# Designing a two-helix minibinder for a DjlA N-terminal domain

The target is the N-terminal domain-containing co-chaperone protein DjlA from Rhodobacterales.

Target sequence: MIDALRSLFRPDAAPRSEVSADVAVAALLVDAARADDQYKPEERRAVVALLEHMFGLEHPEAELLCEKGEAAQAAAADIVRFTRVVKFAMEEDERIRLMEALWEIVLIDRDRDPEEDALLRRLAPLLAVSDHDSALGRQRVLARLAAG

Starting binder, 64 residues: MSREERRAAARELIALAAEIMEEAVEEVRRRYAGKGNEREERRAILELSLRFRSFARRVERAAQ

In silico complex, binder last:
């Protein structure tokens, strides 16, 4: 037990195995932000803010996690690697909240692209989130934007 | 094991991990002391903090 914990916190340790659930979430949010061939600063700020909220992180920690997500997204051939990690590691309510966060990223940009909607419709089943729950998440985001 | 026993064990494990993380933070500070690389030092400490938070979340979830 103690040796495993010490290994986890070695400063020079760099695991080369599967991405952690928090990195997979960050990579999916970044993928949504990059879906229209442009990664705008407002979308990146929204990704960082969502990571702060979802994981209870201070800003510098969320910024580092976002950097890890950016690297993971750029290196991956497709998103299935990340959706698999999320399905295994997260409960249904957490996956529904992630789906809502993905809608928030896509809907923040006033120059909406139909391809962004198509991406999120493909993501819902990969995250084991029903079309109904995904649509409800989208509606909650739209309601927040209308109120504010 | 009862829910209360699982939660007590989780708190003890998280406390142990926090002590080990603090030891690792001190080693990072010693390794970087006086080398003019404060940005690299800060990033290494943030990496340890992020690993601790991820571990603590997993332990808390398992204890529910």

Every structure and outcome below is a model's prediction, and none has been tested in the laboratory.

## Step 1: p.Val28Thr and p.Leu46Lys

Problem: Estimate whether p.Val28Thr plus p.Leu46Lys improves, impairs or maintains binding to the target.

Solution: Likely impairs, with a large predicted loss. In the starting binder, Val28 on helix 1 rests against target Pro11, and Leu46 on helix 2 covers target Pro60 and Glu61. The model gives no trustworthy placement for the double variant, so its new contacts are unknown. A plausible reason is that Thr and Lys are more polar than the greasy side chains they replace. The start remains the current lead.

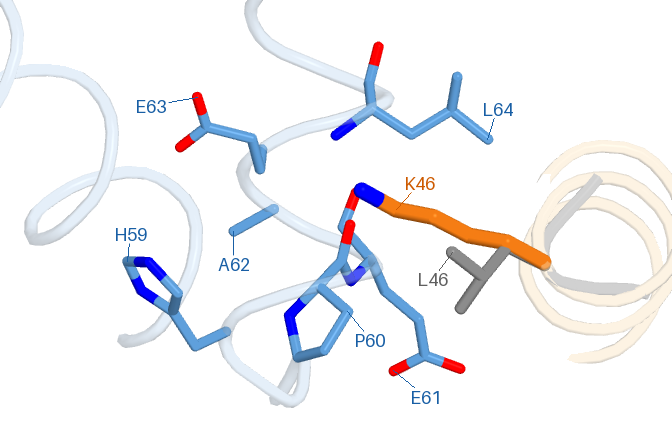
Close-up of p.Leu46Lys laid onto the earlier pose, old side chain gray, new one orange, and target residues blue, including Pro60, Glu61 and Leu64. These views use one predicted model apiece and draw its polar contacts as dashes; the discussion ignores those that don't recur across predictions.

## Step 2: p.Leu13Val, p.Ala24Arg, p.Arg43Phe and p.Arg53Leu

Problem: I need a binder at least as good as the current lead. Does the variant with p.Leu13Val, p.Ala24Arg, p.Arg43Phe and p.Arg53Leu clear that bar?

Solution: No, it is predicted to fall far short. On helix 1 of the lead, Leu13 touches target Met1 and Ala24 touches Phe9. On helix 2, Arg43 pairs with Glu67, while Arg53 pairs with Glu61 and hydrogen-bonds to the backbone of Gly56. The variant has no reliable modelled pose. One likely misfit is a long, charged Arg where small Ala24 met Phe9, but four changes together cannot be separated. The lead stands.

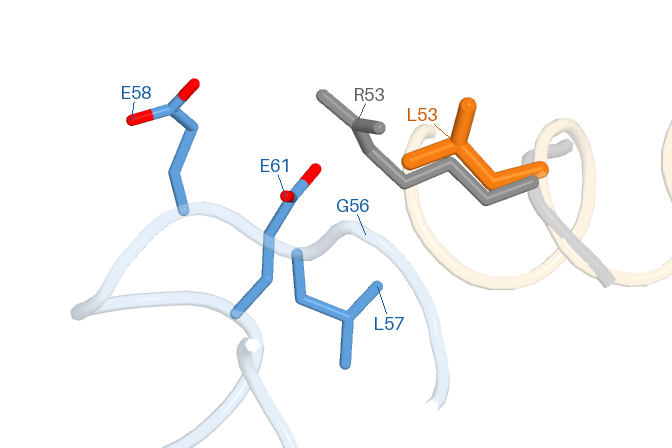
Close-up of p.Arg53Leu laid onto the earlier pose, with target Gly56, Leu57, Glu58 and Glu61.

## Step 3: p.Leu50Tyr and p.Arg51Phe

Problem: We are deciding which designs to keep. Should the variant with p.Leu50Tyr and p.Arg51Phe bind the target worse than the current lead?

Solution: Yes, much worse, by prediction. Leu50, on helix 2, sits among target Leu57, Leu64, Leu65 and Lys68. Its neighbor Arg51 lies on Phe9 and hydrogen-bonds to the backbone of Leu8 and Arg10. No dependable pose shows what replaces these contacts. Tyr is bulkier than Leu and may not fit the same space. The lead is unchanged.

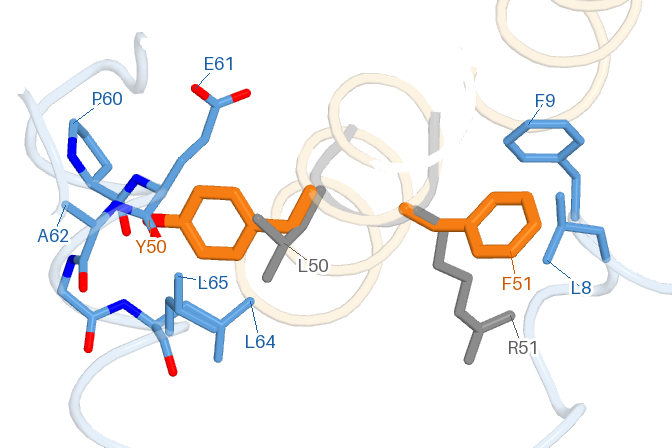
Close-up of p.Leu50Tyr and p.Arg51Phe laid onto the earlier pose, with target Leu8, Phe9, Leu64 and Leu65 among the residues drawn.

## Step 4: p.Leu50Phe and p.Arg53Phe

Problem: Is p.Leu50Phe plus p.Arg53Phe a neutral change as far as binding goes?

Solution: No, it is predicted to be strongly detrimental. Leu50 again starts against the target's Leu57, Leu64, Leu65 and Lys68, and Arg53 starts paired with Glu61. The variant's modelled pose is too uncertain to read. Phe50, like Tyr50 before it, is larger than Leu, which may be part of the trouble; the share due to Phe53 is unknown. The lead holds.

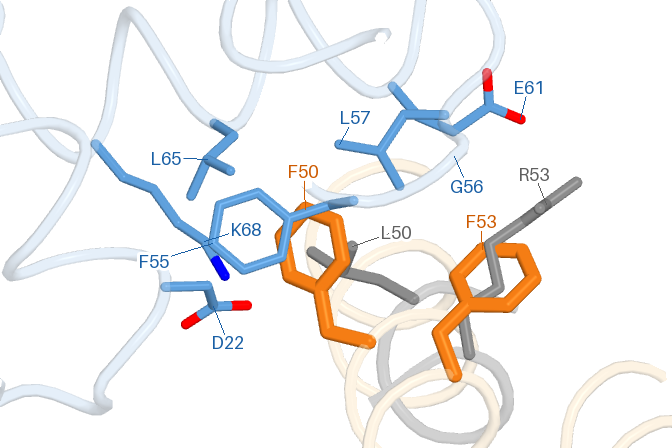
Close-up of p.Leu50Phe and p.Arg53Phe, with target Asp22, Phe55, Leu57, Glu61 and Leu65 among the residues drawn.

## Step 5: p.Ala24Gly and p.Arg43Glu

Problem: Estimate whether p.Ala24Gly plus p.Arg43Glu improves, impairs or maintains binding.

Solution: Likely improves. Gly24 retains only slight contact with target Phe9 and Pro11. Glu43 gives up the Arg43 pairing with Glu67 and sits near that like charge, though it touches Leu64. Those local contacts do not explain a gain. Elsewhere, the binder's Arg39 now pairs with Glu67, which may compensate. Both changes are carried forward in the new current lead.

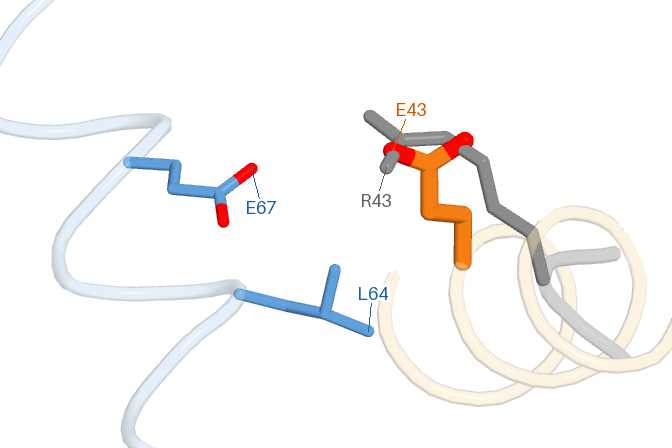
Close-up of p.Arg43Glu, with target Leu64 and Glu67.

## Step 6: p.Ser49Arg and p.Arg51Gln

Problem: I need a binder at least as good as the current lead. Does the variant with p.Ser49Arg and p.Arg51Gln clear that bar?

Solution: Yes, and it is predicted to surpass it. Ser49, on helix 2, has no steady target contact in the lead; Arg49 reaches Leu57 and pairs with Glu61. Gln51 keeps contact with Phe9 but loses Arg51's hydrogen bonds to the backbone of Leu8 and Arg10. The opposite charges of Arg49 and Glu61 plausibly help, though the two changes are not isolated. Both join the current lead.

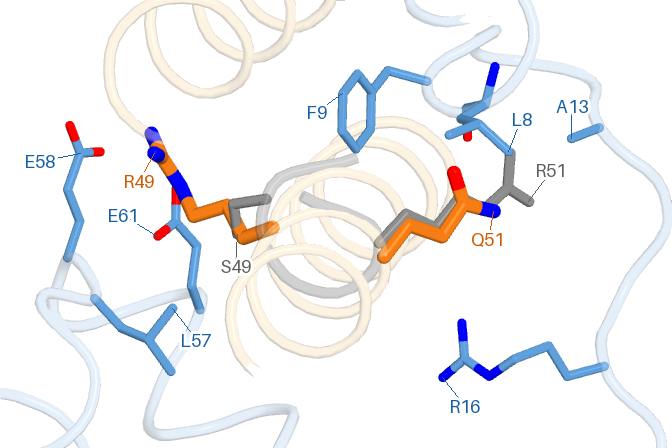
Close-up of p.Arg51Gln and p.Ser49Arg, with target Phe9, Arg16, Leu57 and Glu61 among the residues drawn.

## Step 7: p.Glu23Tyr, p.Glu43Lys, p.Glu47Leu and p.Leu48Pro

Problem: Should the variant with p.Glu23Tyr, p.Glu43Lys, p.Glu47Leu and p.Leu48Pro bind the target worse than the current lead?

Solution: Yes, far worse, according to the model. In the lead, Glu23 pairs with target Arg6, Glu43 touches Leu64, Glu47 is only marginally near Arg16, and Leu48 covers Phe9. The variant has no credible pose. Pro tends to disrupt helices, so placing it within helix 2 is a likely contributor, though not an isolated one. The lead stays.

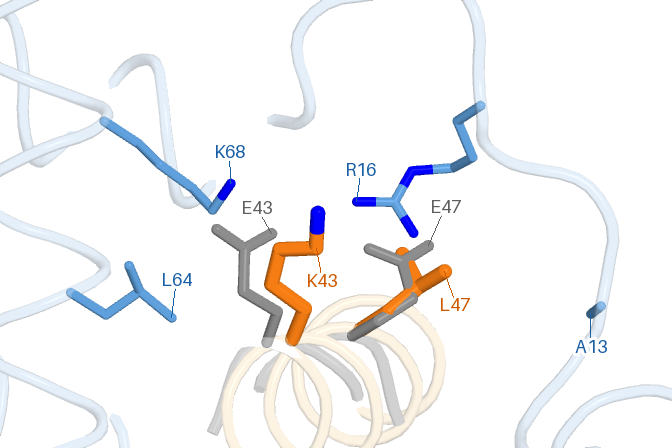
Close-up of p.Glu43Lys and p.Glu47Leu laid onto the earlier pose, with target Ala13, Arg16, Leu64 and Lys68.

## Step 8: p.Leu48Met and p.Gln51Asp

Problem: Is p.Leu48Met plus p.Gln51Asp a neutral change as far as binding goes?

Solution: No, it is predicted to be severely detrimental. Met48 still covers target Phe9, but Asp51 has only faint contact with Leu8, Phe9 and Arg16. Arg53 also loses its pairings with Asp22 and Glu94. Asp is shorter than Gln, which may explain the weaker contact at position 51. Neither change is kept.

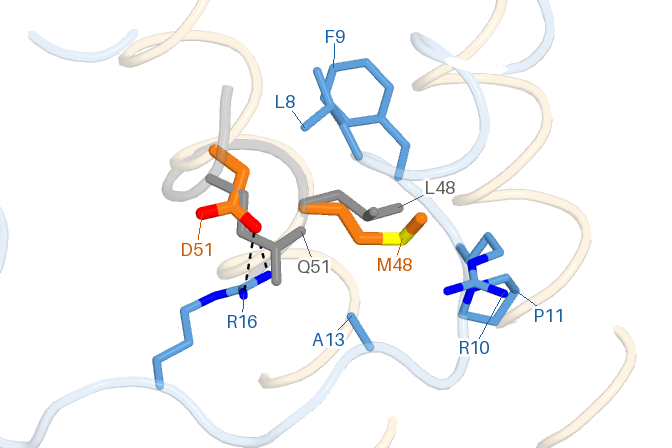
Close-up of p.Gln51Asp and p.Leu48Met, with target Leu8, Phe9, Arg10 and Arg16 among the residues drawn.

## Step 9: p.Leu46Phe, p.Glu47Arg, p.Arg49Leu and p.Leu50Tyr

Problem: Estimate whether p.Leu46Phe, p.Glu47Arg, p.Arg49Leu and p.Leu50Tyr together improve, impair or maintain binding.

Solution: Likely impair, by a wide margin. In the lead, Leu46 lies among target Leu57, Leu64, Leu65 and Lys68; Glu47 is near Arg16; Arg49 pairs with Glu61; and Leu50 touches Asp22. No new pose is reliable enough to compare. Arg47 would bring a positive charge towards Arg16, a possible source of repulsion. The lead is retained.

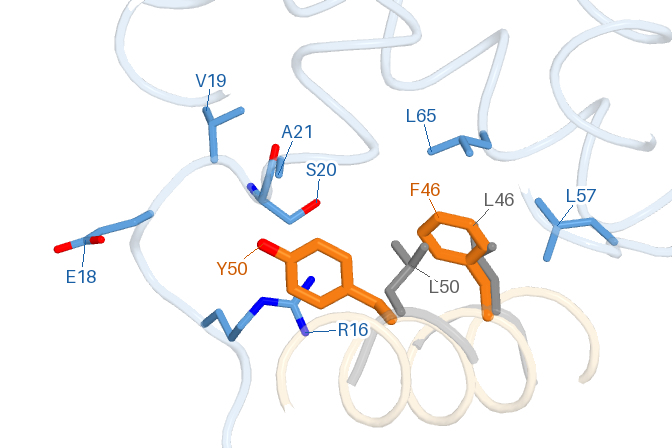
Close-up of p.Leu46Phe and p.Leu50Tyr laid onto the earlier pose, with target Arg16, Leu57 and Leu65 among the residues drawn.

## Step 10: p.Glu27Ala, p.Ala33Lys, p.Gln51Arg and p.Arg58Lys

Problem: Does the variant with p.Glu27Ala, p.Ala33Lys, p.Gln51Arg and p.Arg58Lys at least equal the current lead?

Solution: No, it is predicted to fall far short. Arg51 gains hydrogen bonds to the backbone of target Leu8, Ala13 and Ala14. Ala27 stays at the edge of Pro11, and positions 33 and 58 lack steady contact before and after. Meanwhile, Glu23 loses its pairing with Arg6, and Arg53 loses Asp22. Those lost charge pairs may matter, but the contacts do not settle it. The lead stands.

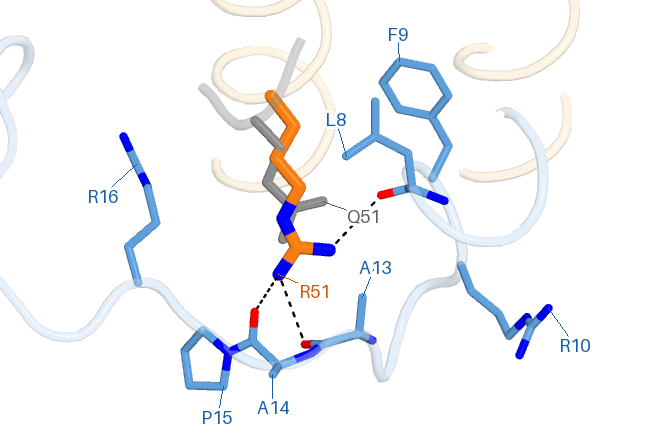
Close-up of p.Gln51Arg, with target Leu8, Phe9, Ala13, Ala14 and Arg16 among the residues drawn.

## Step 11: p.Ala17Phe and p.Glu23Gln

Problem: Should the variant with p.Ala17Phe and p.Glu23Gln bind the target worse than the current lead?

Solution: Yes, much worse in the model's view. Both positions are on helix 1. Ala17 touches target Phe9 and Glu23 pairs with Arg6, yet neither replacement holds a steady contact. The binder also shifts, and Leu16 leaves Leu5. Phe is much larger than Ala and may force this movement. The lead is unchanged.

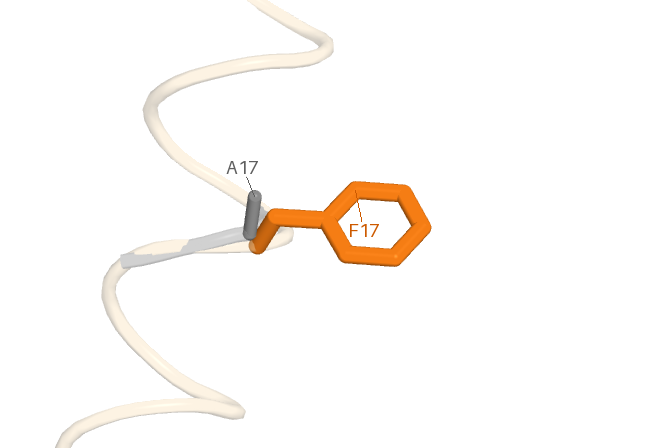
Close-up of p.Ala17Phe, with the old binder laid onto the new pose and no target residue close enough to be drawn.

## Step 12: p.Arg49Met and p.Phe55Tyr

Problem: Is p.Arg49Met plus p.Phe55Tyr a neutral change as far as binding goes?

Solution: Yes, predicted to be about neutral. Met49 still covers target Leu57 and Glu61 but loses the charge pairing with Glu61. Tyr55 keeps Leu5 and Leu8 and gives up Phe9. Preserved nonpolar contact, aided by Tyr's retained aromatic ring, plausibly offsets the losses. With no clear gain, the current lead keeps Arg49 and Phe55.

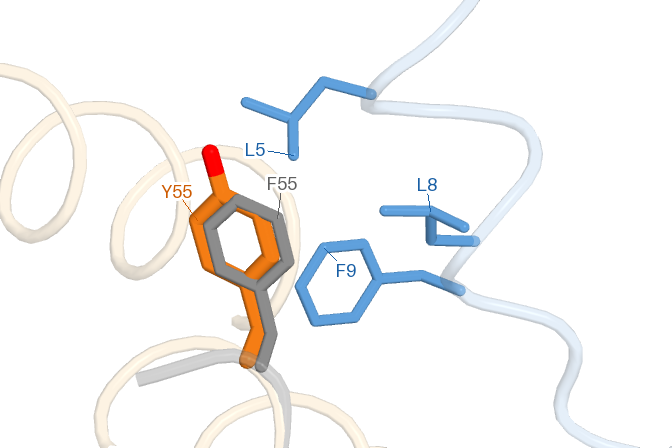
Close-up of p.Phe55Tyr, with target Leu5, Leu8 and Phe9.

## Step 13: p.Ala17Gly, p.Arg42Ile, p.Gln51Arg and p.Arg53His

Problem: Estimate whether p.Ala17Gly, p.Arg42Ile, p.Gln51Arg and p.Arg53His together improve, impair or maintain binding.

Solution: Likely improve. Gly17 only grazes target Phe9. Ile42 extends contact from Pro60 to Glu61 and Leu64. Arg51 hydrogen-bonds to the backbone of Arg6 and Phe9, while His53 keeps Phe55 but loses the pairings with Asp22 and Glu94. The pose shifts, bringing Val28 and Arg31 onto Ile2. Nonpolar Ile42 beside Pro60 and Leu64 is a plausible benefit, but the credit is shared. All four changes enter the new current lead.

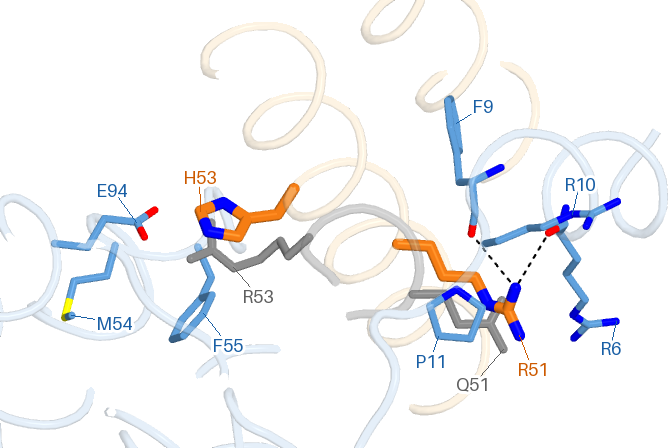
Close-up of p.Gln51Arg and p.Arg53His, with target Arg6, Phe9, Pro11, Phe55 and Glu94 among the residues drawn.

## Step 14: p.Leu46Met, p.Leu50Thr, p.Arg51Tyr and p.Phe52Val

Problem: Does the variant with p.Leu46Met, p.Leu50Thr, p.Arg51Tyr and p.Phe52Val at least equal the current lead?

Solution: No, it is predicted to be far weaker. Met46 keeps its target contacts and adds Lys68, and Thr50 gains a hydrogen bond to Asp22. But Tyr51 loses the backbone hydrogen bonds to Arg6 and Phe9, and Val52 no longer reaches Phe9. The smaller, non-aromatic Val may be a poor substitute for Phe52. The pose shifts too, and the lead stays.

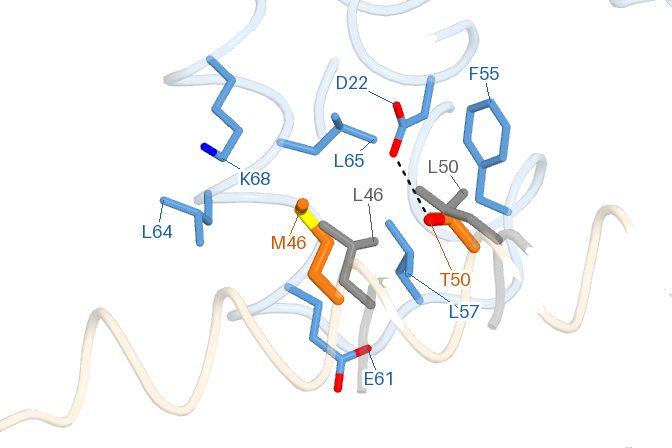
Close-up of p.Leu46Met and p.Leu50Thr, with target Asp22, Phe55, Leu57, Leu64 and Lys68 among the residues drawn.

## Step 15: p.Glu27Leu, p.Leu46Phe, p.Leu48Met and p.Arg51His

Problem: Should the variant with p.Glu27Leu, p.Leu46Phe, p.Leu48Met and p.Arg51His bind the target worse than the current lead?

Solution: Yes, far worse, by prediction. In the lead, Glu27 touches target Met1 and Ile2, Leu46 covers Leu57, Glu61, Leu64 and Leu65, Leu48 meets Leu5, and Arg51 bonds to the backbone of Arg6 and Phe9. The variant's pose is unreliable. Phe46 may be too bulky for Leu46's place, but the cause is not isolated. No change is kept.

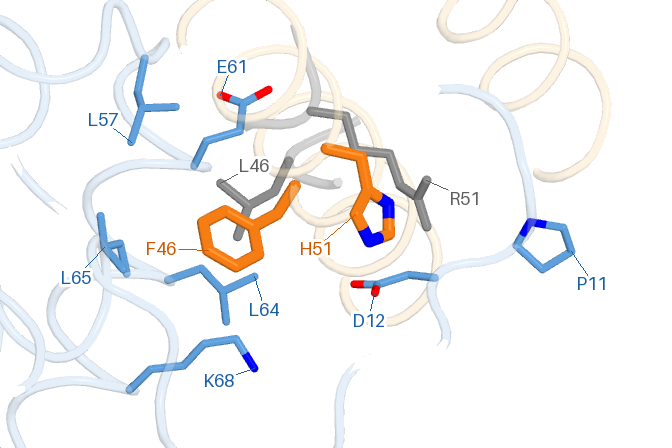
Close-up of p.Leu46Phe and p.Arg51His, with target Pro11, Leu57, Leu64 and Leu65 among the residues drawn.

## Step 16: p.Arg31Phe, p.Arg51His, p.Arg57Tyr and p.Arg61Asn

Problem: Are p.Arg31Phe, p.Arg51His, p.Arg57Tyr and p.Arg61Asn together neutral as far as binding goes?

Solution: No, they are predicted to be highly detrimental. Phe31 loses target Ile2, and His51 loses all steady contact. Tyr57 still touches Glu94 but cannot replace Arg57's charge pairings with Asp12 and Glu94. Asn61 likewise loses the pairing with Glu91. Removing positive charge from this acidic area is a likely contributor. The pose shifts, and the lead is retained.

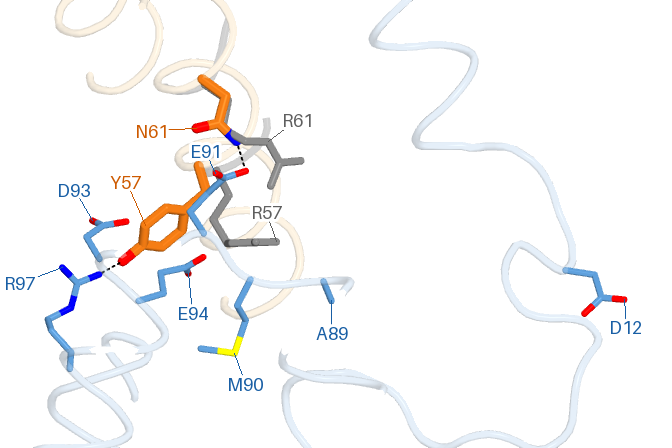
Close-up of p.Arg57Tyr and p.Arg61Asn, with target Asp12, Glu91, Asp93 and Glu94 among the residues drawn.

## Step 17: p.Leu46Met and p.Leu48Phe

Problem: Estimate whether p.Leu46Met plus p.Leu48Phe improves, impairs or maintains binding.

Solution: Likely impairs, a plain loss rather than a drastic one. Met46 keeps target Glu61, Leu64 and Leu65, exchanging Leu57 for Lys68. Phe48 loses Leu5, and Glu47 loses its pairing with Arg6. Phe may be too large for position 48, though Met46 could also contribute. The lead stands.

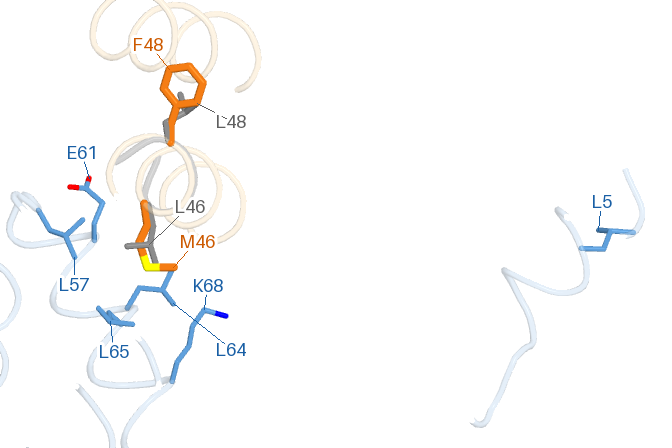
Close-up of p.Leu46Met and p.Leu48Phe, with target Leu5, Leu57, Leu64 and Lys68 among the residues drawn.

## Step 18: p.Ile42Arg and p.His53Gln

Problem: Does the variant with p.Ile42Arg and p.His53Gln at least equal the current lead?

Solution: No, it is predicted to fall far short. Arg42 makes only slight contact with target Pro60 and Leu64, whereas Gln53 still touches Phe55. The pose shifts: Val28 and Arg31 leave Ile2, and Glu47 loses Arg6. Charged Arg probably suits the nonpolar surface at position 42 less well than Ile. Neither change is kept.

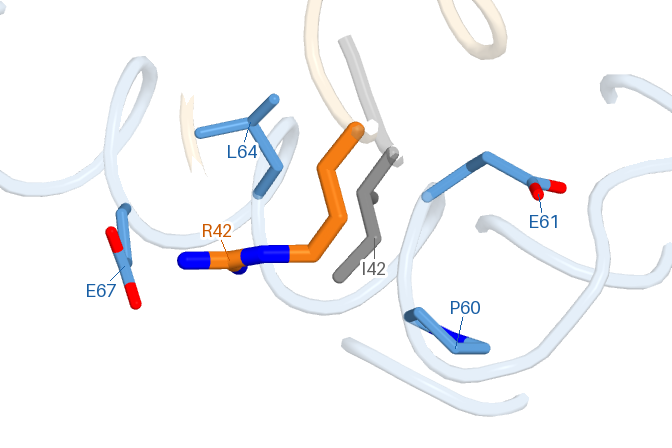
Close-up of p.Ile42Arg, with target Pro60, Glu61, Leu64 and Glu67.

## The best design and what this target wants

The overall best is the lead formed at step 13, predicted to be far better than the start, with a confidently modelled interface.

Final binder: MSREERRAAARELIALGAEIMEEGVEEVRRRYAGKGNEREEIEAILELRLRFHSFARRVERAAQ

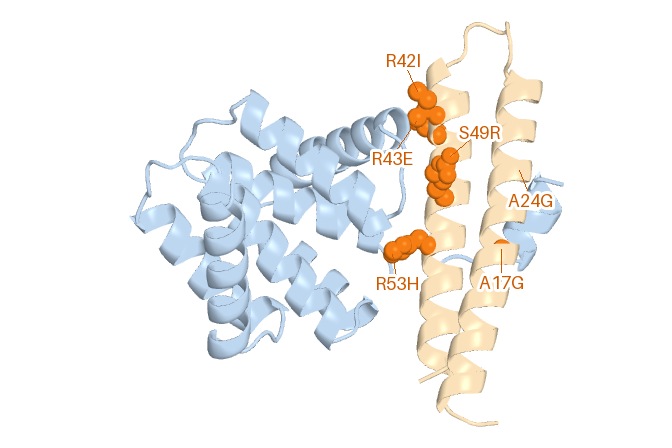
The whole final complex, target pale blue and binder pale orange, with side chains that differ from the start as orange spheres.

The predictions favor a nonpolar stretch on helix 2. Ile42 and Leu46 cover target Pro60, Leu64 and neighboring residues, Leu48 meets Leu5, Leu50 meets Phe55, and Phe52 meets Phe9. Leu is the safest choice at 46, 48 and 50: every substitute tried there sits in a losing variant, though always alongside other changes. An aromatic residue suits position 55, where Tyr is tolerated.

Positive charge is favored where the target is acidic: Arg57 and Arg58 near Asp12, Arg57 near Glu94, and Arg61 near Glu91. Arg49 pairs with Glu58 and Glu61, but Met appears able to stand in. Position 51 depends on its surroundings. Gln and Arg each appear in an improved design, yet Arg also appears in a losing one; Asp, His, Tyr and Phe appear only in losing ones.

On helix 1, the predictions favor small residues at 17 and 24, near Phe9, and caution against Phe and Arg there, respectively. They also advise against Pro within helix 2 and against trading nonpolar contacts for charge. Since most changes were tried together, these remain leads for single-change tests, not settled rules.